Scientist: The target is an aspartyl-phosphate phosphatase Spo0E family protein from Eubacteriales: MSKELMYILITKMHLRLNDLIEKNNFDLLNEEVLHYSQRLDKILSLYNRIVQRDKTYAFSLSHLNKAARCN

The starting antibody Fv, numbered sequentially along each chain, is: VH: QVQLVQSGAEVKKPGASVKVSCKAFGYTSTNSSSHWVRQAPGQGLEWVGWIGPNRGKTNYAQKFQGRVTMTRDTSISTAYMELSRLRSDDTAVYYCARESDSDDEDDNFYYWGQGTMVTVSS VL: DIQMTQSPSSVSASVGDRVTIACRASQSIWFDLNWYQQRPGKAPQLLIYAYFILQSGVPSRFSGSGSGTDFTLTINSLQPEDFATYYCQQMWSYPSTFGGGTKLEIK

This is the structural model for those sequences.
């Protein structure tokens, strides 16, 4: 699963959400607006967890490399 | 655990109505969309409609306009689909599906009920 | 309404094969396509949402690709449990619509 595809998806979903808000006269309680907002929140949460895992993995590799250099 | 439980099978005569229920368990919010999908024996999936979050606005597939009503009772976390003026070609399994209200990555994005068989026969 | 055309309607394959299933929308749905697996007598199960995101618990041999109007489900190294019917669904606009299904059978 590509982080780059996820970022592009999130960008497209923001564009769709903005379009839906405009088409519905800025009614943020409109059912389509709410539906896409809820979906975007779930996708953002998934993306953020994937990014955090990669940071944790890179941090763990950095610690292993640092330990090896000190030996 | 999140679960959708639908009402039991129904046998109806042509011209009657049926109301299928879908009760949600394990959800933290009562304000998510509910979709209804049907499948006639040996056939593909067919979207019937949905009821949206918040105000409960509905959207129905054209072929069901005027015969289907989707409602919900948020106090008991239950969605309903009522189909009137039944015909023999309405014989199908009717599924509810509801979006998860969790952002947990280990959670399903959609939950499906077990299906409700509605048989319309003379 | 957005029509979803799914092909092939059926495919015969062997365990270990690679299979692709196509889904074409009559107009752009950008990214908003789901893939479902349905085994006989069971409710559909979500495999992929937003055309490429695997649902949790779905084996990595499943993948989705495409964009706009043309989408593909790929199954690498088929397993016995993969013989089922597959459906695409667009969630871009109402009414939501399904493809006609693809039955994957053992050869």
């Amino acid at each position: 699963m590509s982080k780059e595809l996820m970022y592009i998806l999130i960008t497209k979903m923001h564009l769709r959400l903005n379009d839906l808000i405009e088409k519905n006269n800025f009614d943020l309680l409109n059912e389509e607006v709410l539906h896409y907002s809820q979906r975007l929140d779930k996708i953002l949460s998934l993306y953020n967890r994937i990014v955090q895992r990669d940071k944790t993995y890179a941090f763990s590799l950095s610690h292993l490399n640092k330990a090896a250099r000190c030996n | 655990q999140v679960q959708l439980v639908q009402s039991g099978a129904e046998v109806k005569k042509p011209g009657a109505s049926v109301k299928v229920s879908c009760k949600a368990f394990g959800y933290t919010s009562t304000n998510s969309s509910s979709h209804w999908v049907r499948q006639a024996p040996g056939q593909g999936l067919e979207w019937v409609g949905w009821i949206g979050p918040n105000r409960g606005k509905t959207n129905y597939a054209q072929k069901f306009q005027g015969r289907v009503t989707m409602t919900r009772d948020t106090s008991i976390s239950t969605a309903y689909m009522e189909l009137s003026r039944l015909r023999s070609d309405d014989t199908a399994v009717y599924y509810c599906a509801r979006e998860s209200d969790s952002d947990d990555e280990d959670d399903n994005f959609y939950y499906w009920g077990q299906g409700t068989m509605v048989t319309v026969s003379s | 309404d957005i029509q979803m055309t799914q092909s092939p309607s059926s495919v015969s394959a062997s365990v270990g094969d690679r299979v692709t299933i196509a889904c074409r929308a009559s107009q752009s749905i950008w990214f908003d396509l789901n893939w479902y697996q349905q085994r006989p007598g069971k409710a559909p199960q979500l495999l992929i949402y937003a055309y490429f995101i695997l649902q949790s618990g779905v084996p990595s041999r499943f993948s989705g690709s495409g964009s706009g109007t043309d989408f593909t489900l790929t199954i690498n190294s088929l397993q016995p449990e993969d013989f089922a019917t597959y459906y695409c669904q667009q969630m871009w606009s109402y009414p939501s619509t399904f493809g006609g299904g693809t039955k994957l059978e053992i050869k």

Colleague: All structures and binding effects here are computed predictions, not laboratory measurements.

Scientist: The first round takes heavy-chain Ser102 to Asp and light-chain Asp32 to Phe. The serine grazes target Lys42, while Asp32 hydrogen-bonds to target Tyr36 and salt-bridges to Arg39. How does predicted binding compare with the start?

Colleague: It is predicted to be far worse, so the start remains the working design. No reliable pose emerges, but phenylalanine cannot supply the negative charge that target Arg39 probably favors.

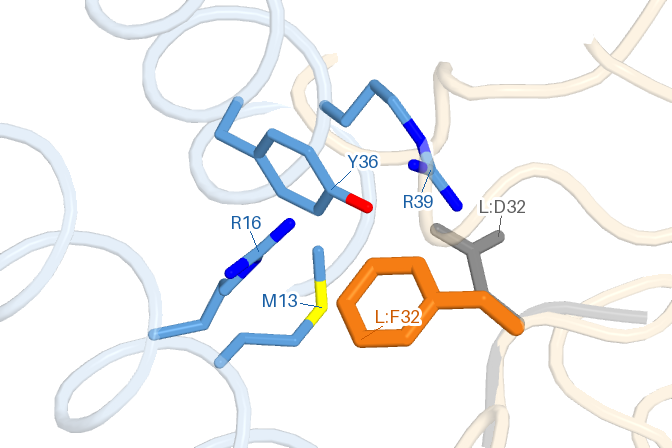
Light-chain Asp32 to Phe is laid onto the earlier pose, with the old side chain gray, the new one orange, and target Met13, Arg16, Tyr36 and Arg39 blue. Throughout, dashed lines are the polar contacts of just the one model drawn; the text goes by what most predictions agree on, which may be fewer bonds.

Scientist: Heavy-chain Glu105 touches target Arg49 and pairs with Arg53, heavy-chain Phe109 rests on target Lys42, and light-chain Trp92 meets target Arg16 through packing and a backbone hydrogen bond. Would Glu105 to Ser, Phe109 to Ile and Trp92 to Tyr be expected to raise or lower binding?

Colleague: Neither, by prediction, so the working design stays. Isoleucine and tyrosine preserve their predecessors' contacts, while serine finds no lasting partner. The bridge to target Arg53 therefore seems dispensable in this combination.

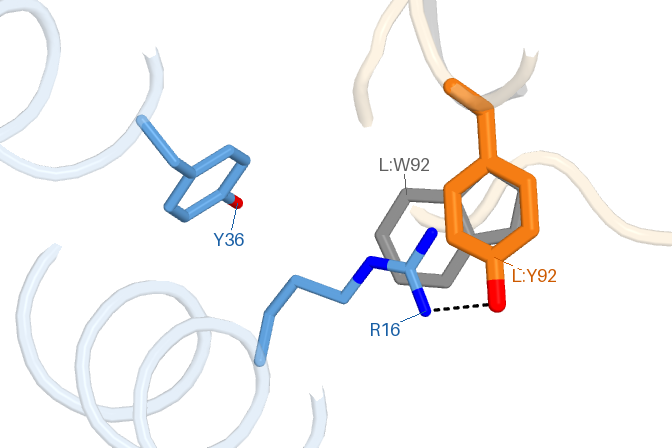
Light-chain Trp92 to Tyr is shown with target Arg16 and Tyr36.

Scientist: Heavy-chain Arg55 salt-bridges to target Asp27 and contacts Leu29 and Glu31. Light-chain Phe31 lies against target Leu9, Lys12 and Met13. Are Arg55 to Lys and Phe31 to Tyr predicted to make a better binder?

Colleague: No, it is predicted worse, and its pose is uncertain. The added hydroxyl may suit that largely nonpolar patch poorly, or lysine may fail to reproduce arginine's geometry.

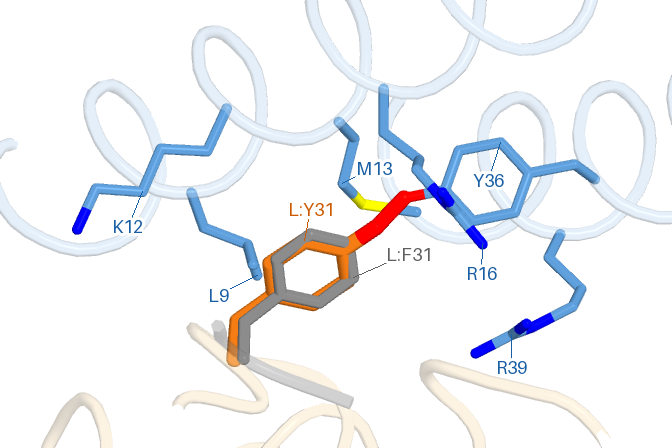
Light-chain Phe31 to Tyr is shown with target Leu9, Lys12 and Met13.

Scientist: What happens with heavy-chain Gly52 to Ala and Asp104 to Ile, plus light-chain Asp32 to Thr? The first two only brush target Glu31 and Arg49 respectively, while Asp32 holds target Tyr36 and Arg39.

Colleague: Predicted binding deteriorates sharply, leaving no trustworthy pose. Threonine is polar but uncharged, so loss of the salt bridge is again a suspect.

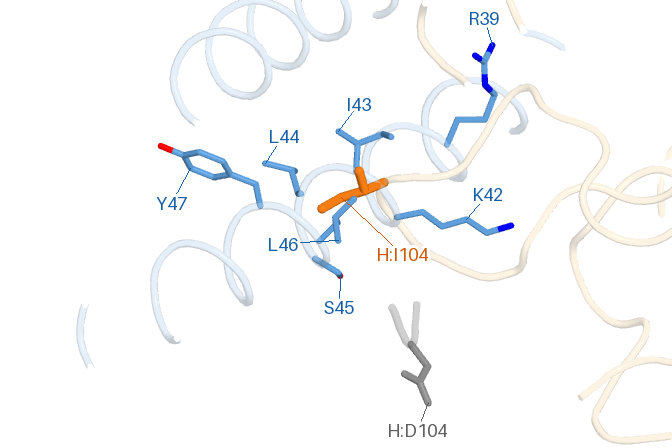
Heavy-chain Asp104 to Ile is laid onto the earlier pose near target Lys42, Ser45 and Leu46.

Scientist: The next round pairs light-chain Phe31 to Tyr with light-chain Phe52 to Leu. Both rings touch target Leu9, the first also covering Lys12 and Met13, the second Leu5 and Met6. How does this compare?

Colleague: It is modelled to bind worse than the working design, with its placement unresolved. Tyrosine is common to this and an earlier setback, though the smaller leucine may also cover the helix less well.

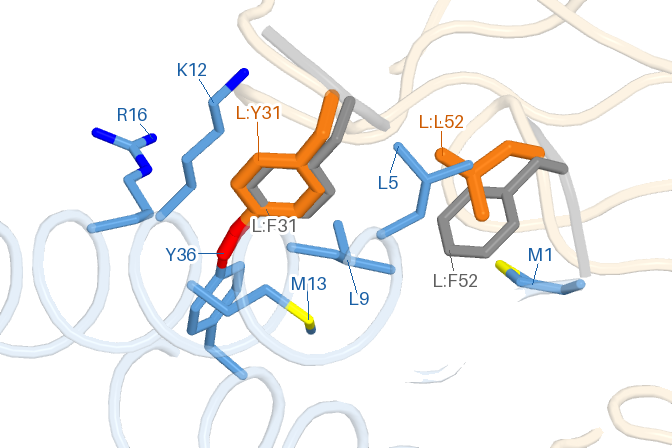
Light-chain Phe31 to Tyr and Phe52 to Leu appear with target Leu5, Leu9, Lys12 and Met13.

Scientist: Would light-chain Phe52 to Thr and Trp92 to Gln raise or lower predicted binding? These rings sit on the target's Leu5, Met6 and Leu9 patch and its Arg16, respectively.

Colleague: Lower it, the prediction says. The new contacts cannot be read reliably, but smaller polar side chains plausibly give up useful hydrophobic packing.

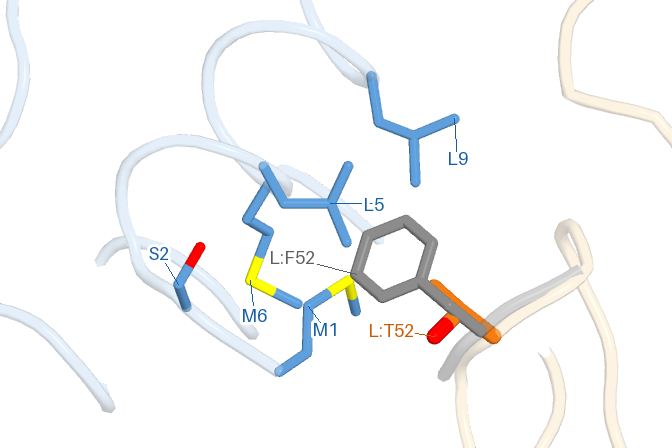
Light-chain Phe52 to Thr is shown with target Leu5, Met6 and Leu9.

Scientist: Heavy-chain Asp101 hardly reaches target Lys42, and light-chain Trp92 leans on target Arg16. Is the variant with Asp101 to Thr and Trp92 to Phe predicted to be the better binder?

Colleague: Yes, it is predicted better and becomes the working design. Threonine makes a backbone hydrogen bond to target Lys42, and phenylalanine keeps the Arg16 contacts. Heavy-chain Asp107 gains a salt bridge to target Arg49, although light-chain Asp32 loses its bond to target Tyr36. Removing a charge may help the very acidic CDR-H3 loop settle, but either replacement could contribute.

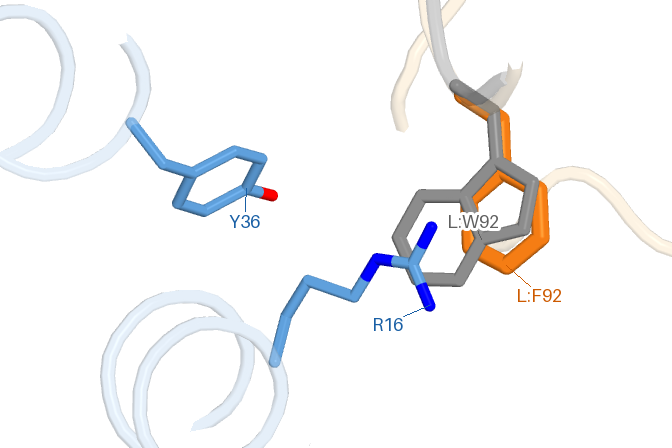
Light-chain Trp92 to Phe is shown with target Arg16 and Tyr36.

Scientist: What happens with heavy-chain Asn54 to Tyr and Ser102 to Lys? The asparagine has a backbone hydrogen bond to target Glu31 and touches Leu34, and the serine now rests against target Asp41.

Colleague: Predicted binding improves, and both replacements carry forward. Tyrosine retains those contacts and adds a hydrogen bond to target Gln38, while lysine stays against target Asp41. The longer reach and the complementary charge may both help, though no lysine salt bridge appears.

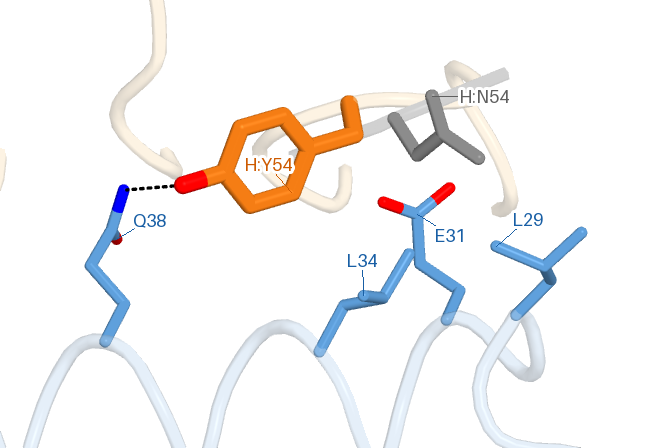
Heavy-chain Asn54 to Tyr is shown with target Leu29, Glu31, Leu34 and Gln38.

Scientist: Heavy-chain Ser32 skims target Gln38, heavy-chain Asp107 touches target Leu46 and pairs with Arg49, and light-chain Asp32 pairs with target Arg39. How do Ser32 to Gln, Asp107 to Ala and Asp32 to Pro fare together?

Colleague: The variant is predicted to bind far worse and has no dependable pose. Losing the acids that meet those arginines is a likely cause, and proline may also distort CDR-L1.

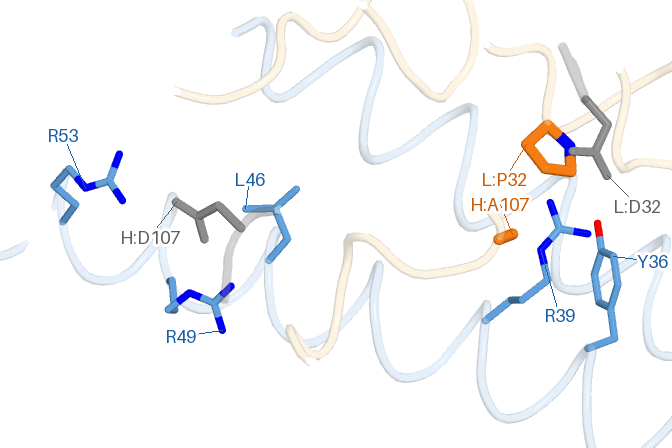
Heavy-chain Asp107 to Ala and light-chain Asp32 to Pro are laid onto the earlier pose beside target Arg39, Leu46 and Arg49.

Scientist: Would heavy-chain Gly56 to Arg, Ser100 to Asp and Thr101 to Glu raise or lower modelled binding? The glycine's backbone bonds to target Glu31. The other two hydrogen-bond to target Lys42, with threonine also touching Gln38.

Colleague: They are expected to lower it greatly. Arginine keeps the backbone bond and aspartate salt-bridges to target Lys42, but glutamate scarcely engages. Heavy-chain Pro53 and Lys57 also lose contacts with target Glu31. Crowded acids in CDR-H3, or a bulky replacement for glycine, may cost more than the bridge provides.

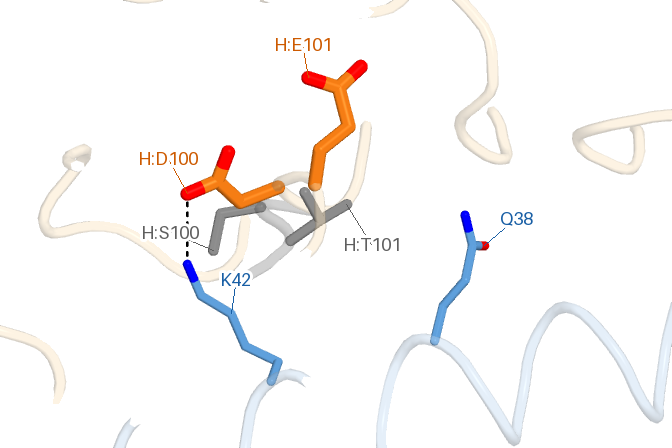
Heavy-chain Thr101 to Glu and Ser100 to Asp appear with target Gln38 and Lys42.

Scientist: Heavy-chain Tyr54 contacts target Glu31, Leu34 and Gln38. Light-chain Tyr49, in the framework, hydrogen-bonds to target Arg39 and lies against Ile43. Are Tyr54 to Glu and Tyr49 to Glu expected to give a better binder?

Colleague: No, it is predicted worse. The heavy-chain glutamate keeps only target Leu34, and the light-chain one bridges to target Arg39 but leaves Ile43. The tyrosines' mix of packing and hydrogen bonding seems worth more than the added charge pair.

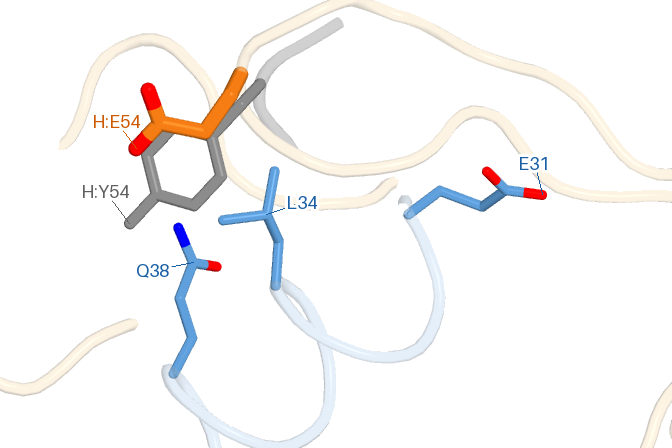
Heavy-chain Tyr54 to Glu is shown with target Glu31, Leu34 and Gln38.

Scientist: What happens with heavy-chain Thr101 to Asp and light-chain Met91 to Glu? The threonine engages target Gln38 and Lys42, while the methionine just grazes target Arg39.

Colleague: Computed binding deteriorates. Glutamate forms a salt bridge with target Arg39, but aspartate makes only glancing contact, and heavy-chain Tyr54 loses its bond to target Gln38. This again suggests that an acid fits poorly at heavy-chain 101.

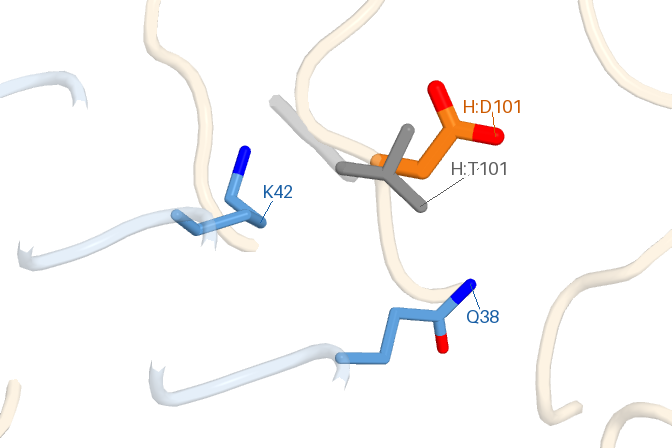
Heavy-chain Thr101 to Asp is shown with target Gln38 and Lys42.

Scientist: Heavy-chain Glu99 touches and hydrogen-bonds to target His35. Light-chain Ala50 and Phe92 contact target Leu9 and Arg16, respectively. How does modelled binding compare after Glu99 to Trp, Ala50 to Leu and Phe92 to Tyr?

Colleague: It is predicted to be better, and all three join the working design. Tryptophan spreads across target His35, Gln38, Arg39 and Lys42. Leucine extends from target Leu9 to Met13 and Ile43, and tyrosine adds a hydrogen bond to target Arg16. Fuller coverage of the helices probably helps, though no replacement can be credited alone.

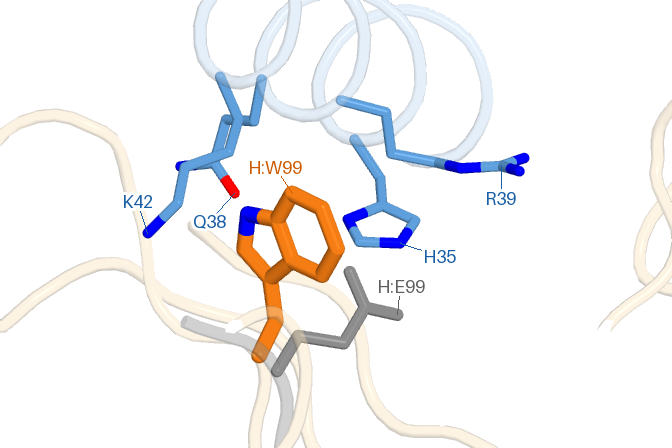
Heavy-chain Glu99 to Trp is shown with target His35, Gln38, Arg39 and Lys42.

Scientist: Would heavy-chain Gly56 to Gln with light-chain Asp32 to Gln be expected to raise or lower binding? The glycine has its backbone bond to target Glu31, and the aspartate its bridge to target Arg39.

Colleague: Lower it by a wide margin, according to the prediction, with no clear pose. Every variant lacking this aspartate fares very poorly, which points to its charge, although other replacements always accompany the loss.

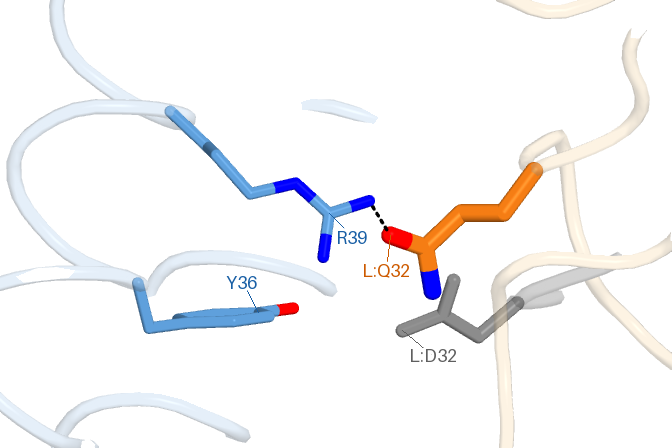
Light-chain Asp32 to Gln is shown with target Tyr36 and Arg39.

Scientist: Heavy-chain Lys57 meets target Glu31 through packing and a backbone bond, and light-chain Leu50 spans target Leu9, Met13 and Ile43. Are Lys57 to Ser and Leu50 to Val predicted to make a better binder?

Colleague: No, it is predicted comparable, and neither is kept. Serine adds a hydrogen bond to target Glu31, while valine reaches only target Leu9. The gain and loss may cancel, or both may be small.

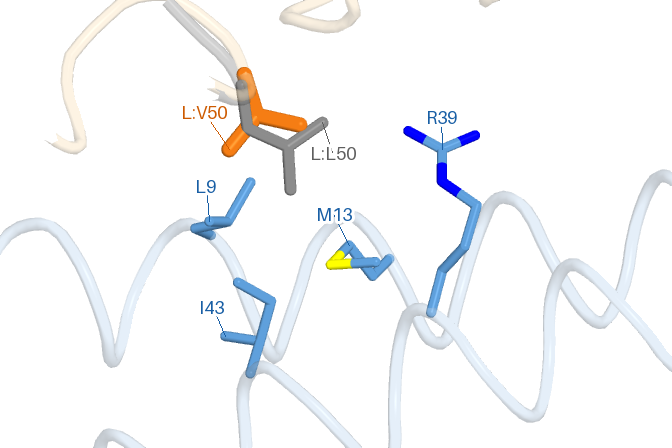
Light-chain Leu50 to Val is shown with target Leu9, Met13, Arg39 and Ile43.

Scientist: What happens with heavy-chain Lys102 to Tyr, plus light-chain Leu50 to Ala and Tyr92 to Trp? The lysine touches target Asp41, the leucine covers that same nonpolar patch, and Tyr92 hydrogen-bonds to target Arg16.

Colleague: Predicted binding falls steeply. The new tyrosine touches target Asp41 and Ser45, alanine keeps only target Leu9, and tryptophan lacks the side-chain bond to target Arg16. Heavy-chain Ser100 and Thr101 also lose their backbone bonds to target Lys42. In the previous round, valine gives up the same contacts as alanine without a net cost, so several losses probably act together here.

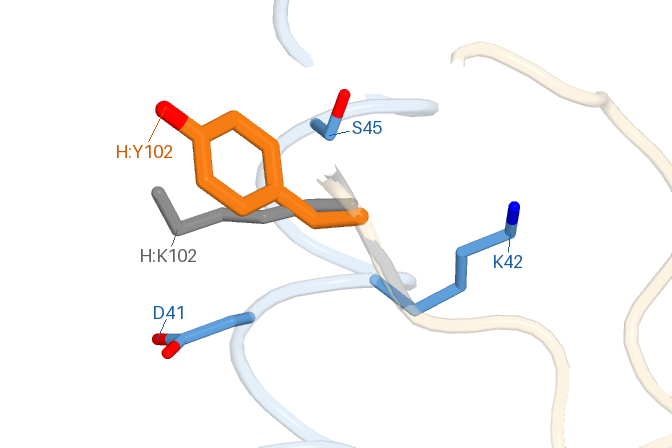
Heavy-chain Lys102 to Tyr is shown with target Asp41, Lys42 and Ser45.

Scientist: Light-chain Leu54 brushes target Met1, and light-chain Tyr92 packs against and bonds to target Arg16. How does predicted binding compare after Leu54 to Asp and Tyr92 to Asp?

Colleague: It is computed to be comparable, so the working design stands. Light-chain Asp54 remains peripheral, while Asp92 salt-bridges to target Arg16, perhaps making up for the missing ring.

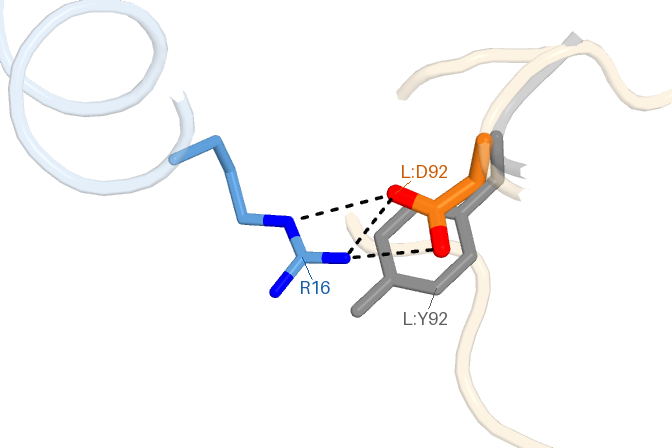
Light-chain Tyr92 to Asp is shown with target Arg16.

Scientist: Which design is best overall?

Colleague: The one with heavy-chain Tyr54, Trp99, Thr101 and Lys102, and light-chain Leu50 and Tyr92. It has a confidently modelled interface and is predicted to bind far better than the start: VH: QVQLVQSGAEVKKPGASVKVSCKAFGYTSTNSSSHWVRQAPGQGLEWVGWIGPYRGKTNYAQKFQGRVTMTRDTSISTAYMELSRLRSDDTAVYYCARWSTKDDEDDNFYYWGQGTMVTVSS VL: DIQMTQSPSSVSASVGDRVTIACRASQSIWFDLNWYQQRPGKAPQLLIYLYFILQSGVPSRFSGSGSGTDFTLTINSLQPEDFATYYCQQMYSYPSTFGGGTKLEIK

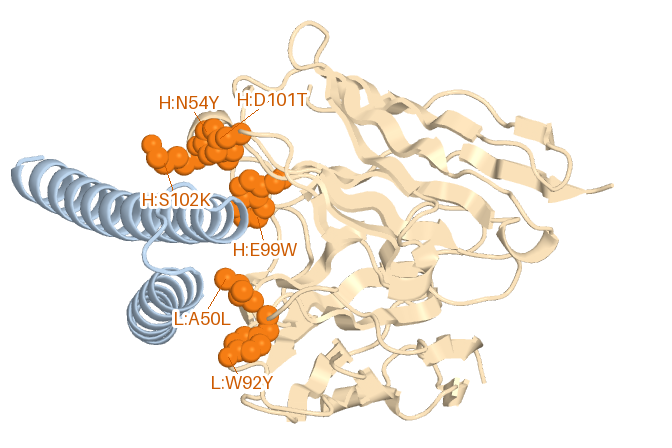
The final complex shows the target pale blue, the binder pale orange, and side chains that differ from the start as orange spheres.

Scientist: So what does this target want from a binder?

Colleague: The predictions favor broad packing on its helices with a few well-placed charges, though each position's share is inferred from combined replacements. On the light chain, that means Asp32 facing target Arg39, and hydrophobic Phe31, Leu50 and Phe52 around target Leu9. Light-chain 92 is more tolerant, meeting target Arg16 with a ring or an aspartate.

On the heavy chain, they favor a large aromatic at 99, tyrosine at 54, neutral threonine at 101 and lysine at 102. Backbone bonds from CDR-H2 and CDR-H3 hold target Glu31 and Lys42, and heavy-chain Asp107 pairs with target Arg49.

They argue against removing the acid at light-chain 32, making light-chain 31 or 52 more polar, or placing an acid at heavy-chain 101. A new salt bridge is no assurance of better predicted binding when packing and hydrogen bonds are lost along the way.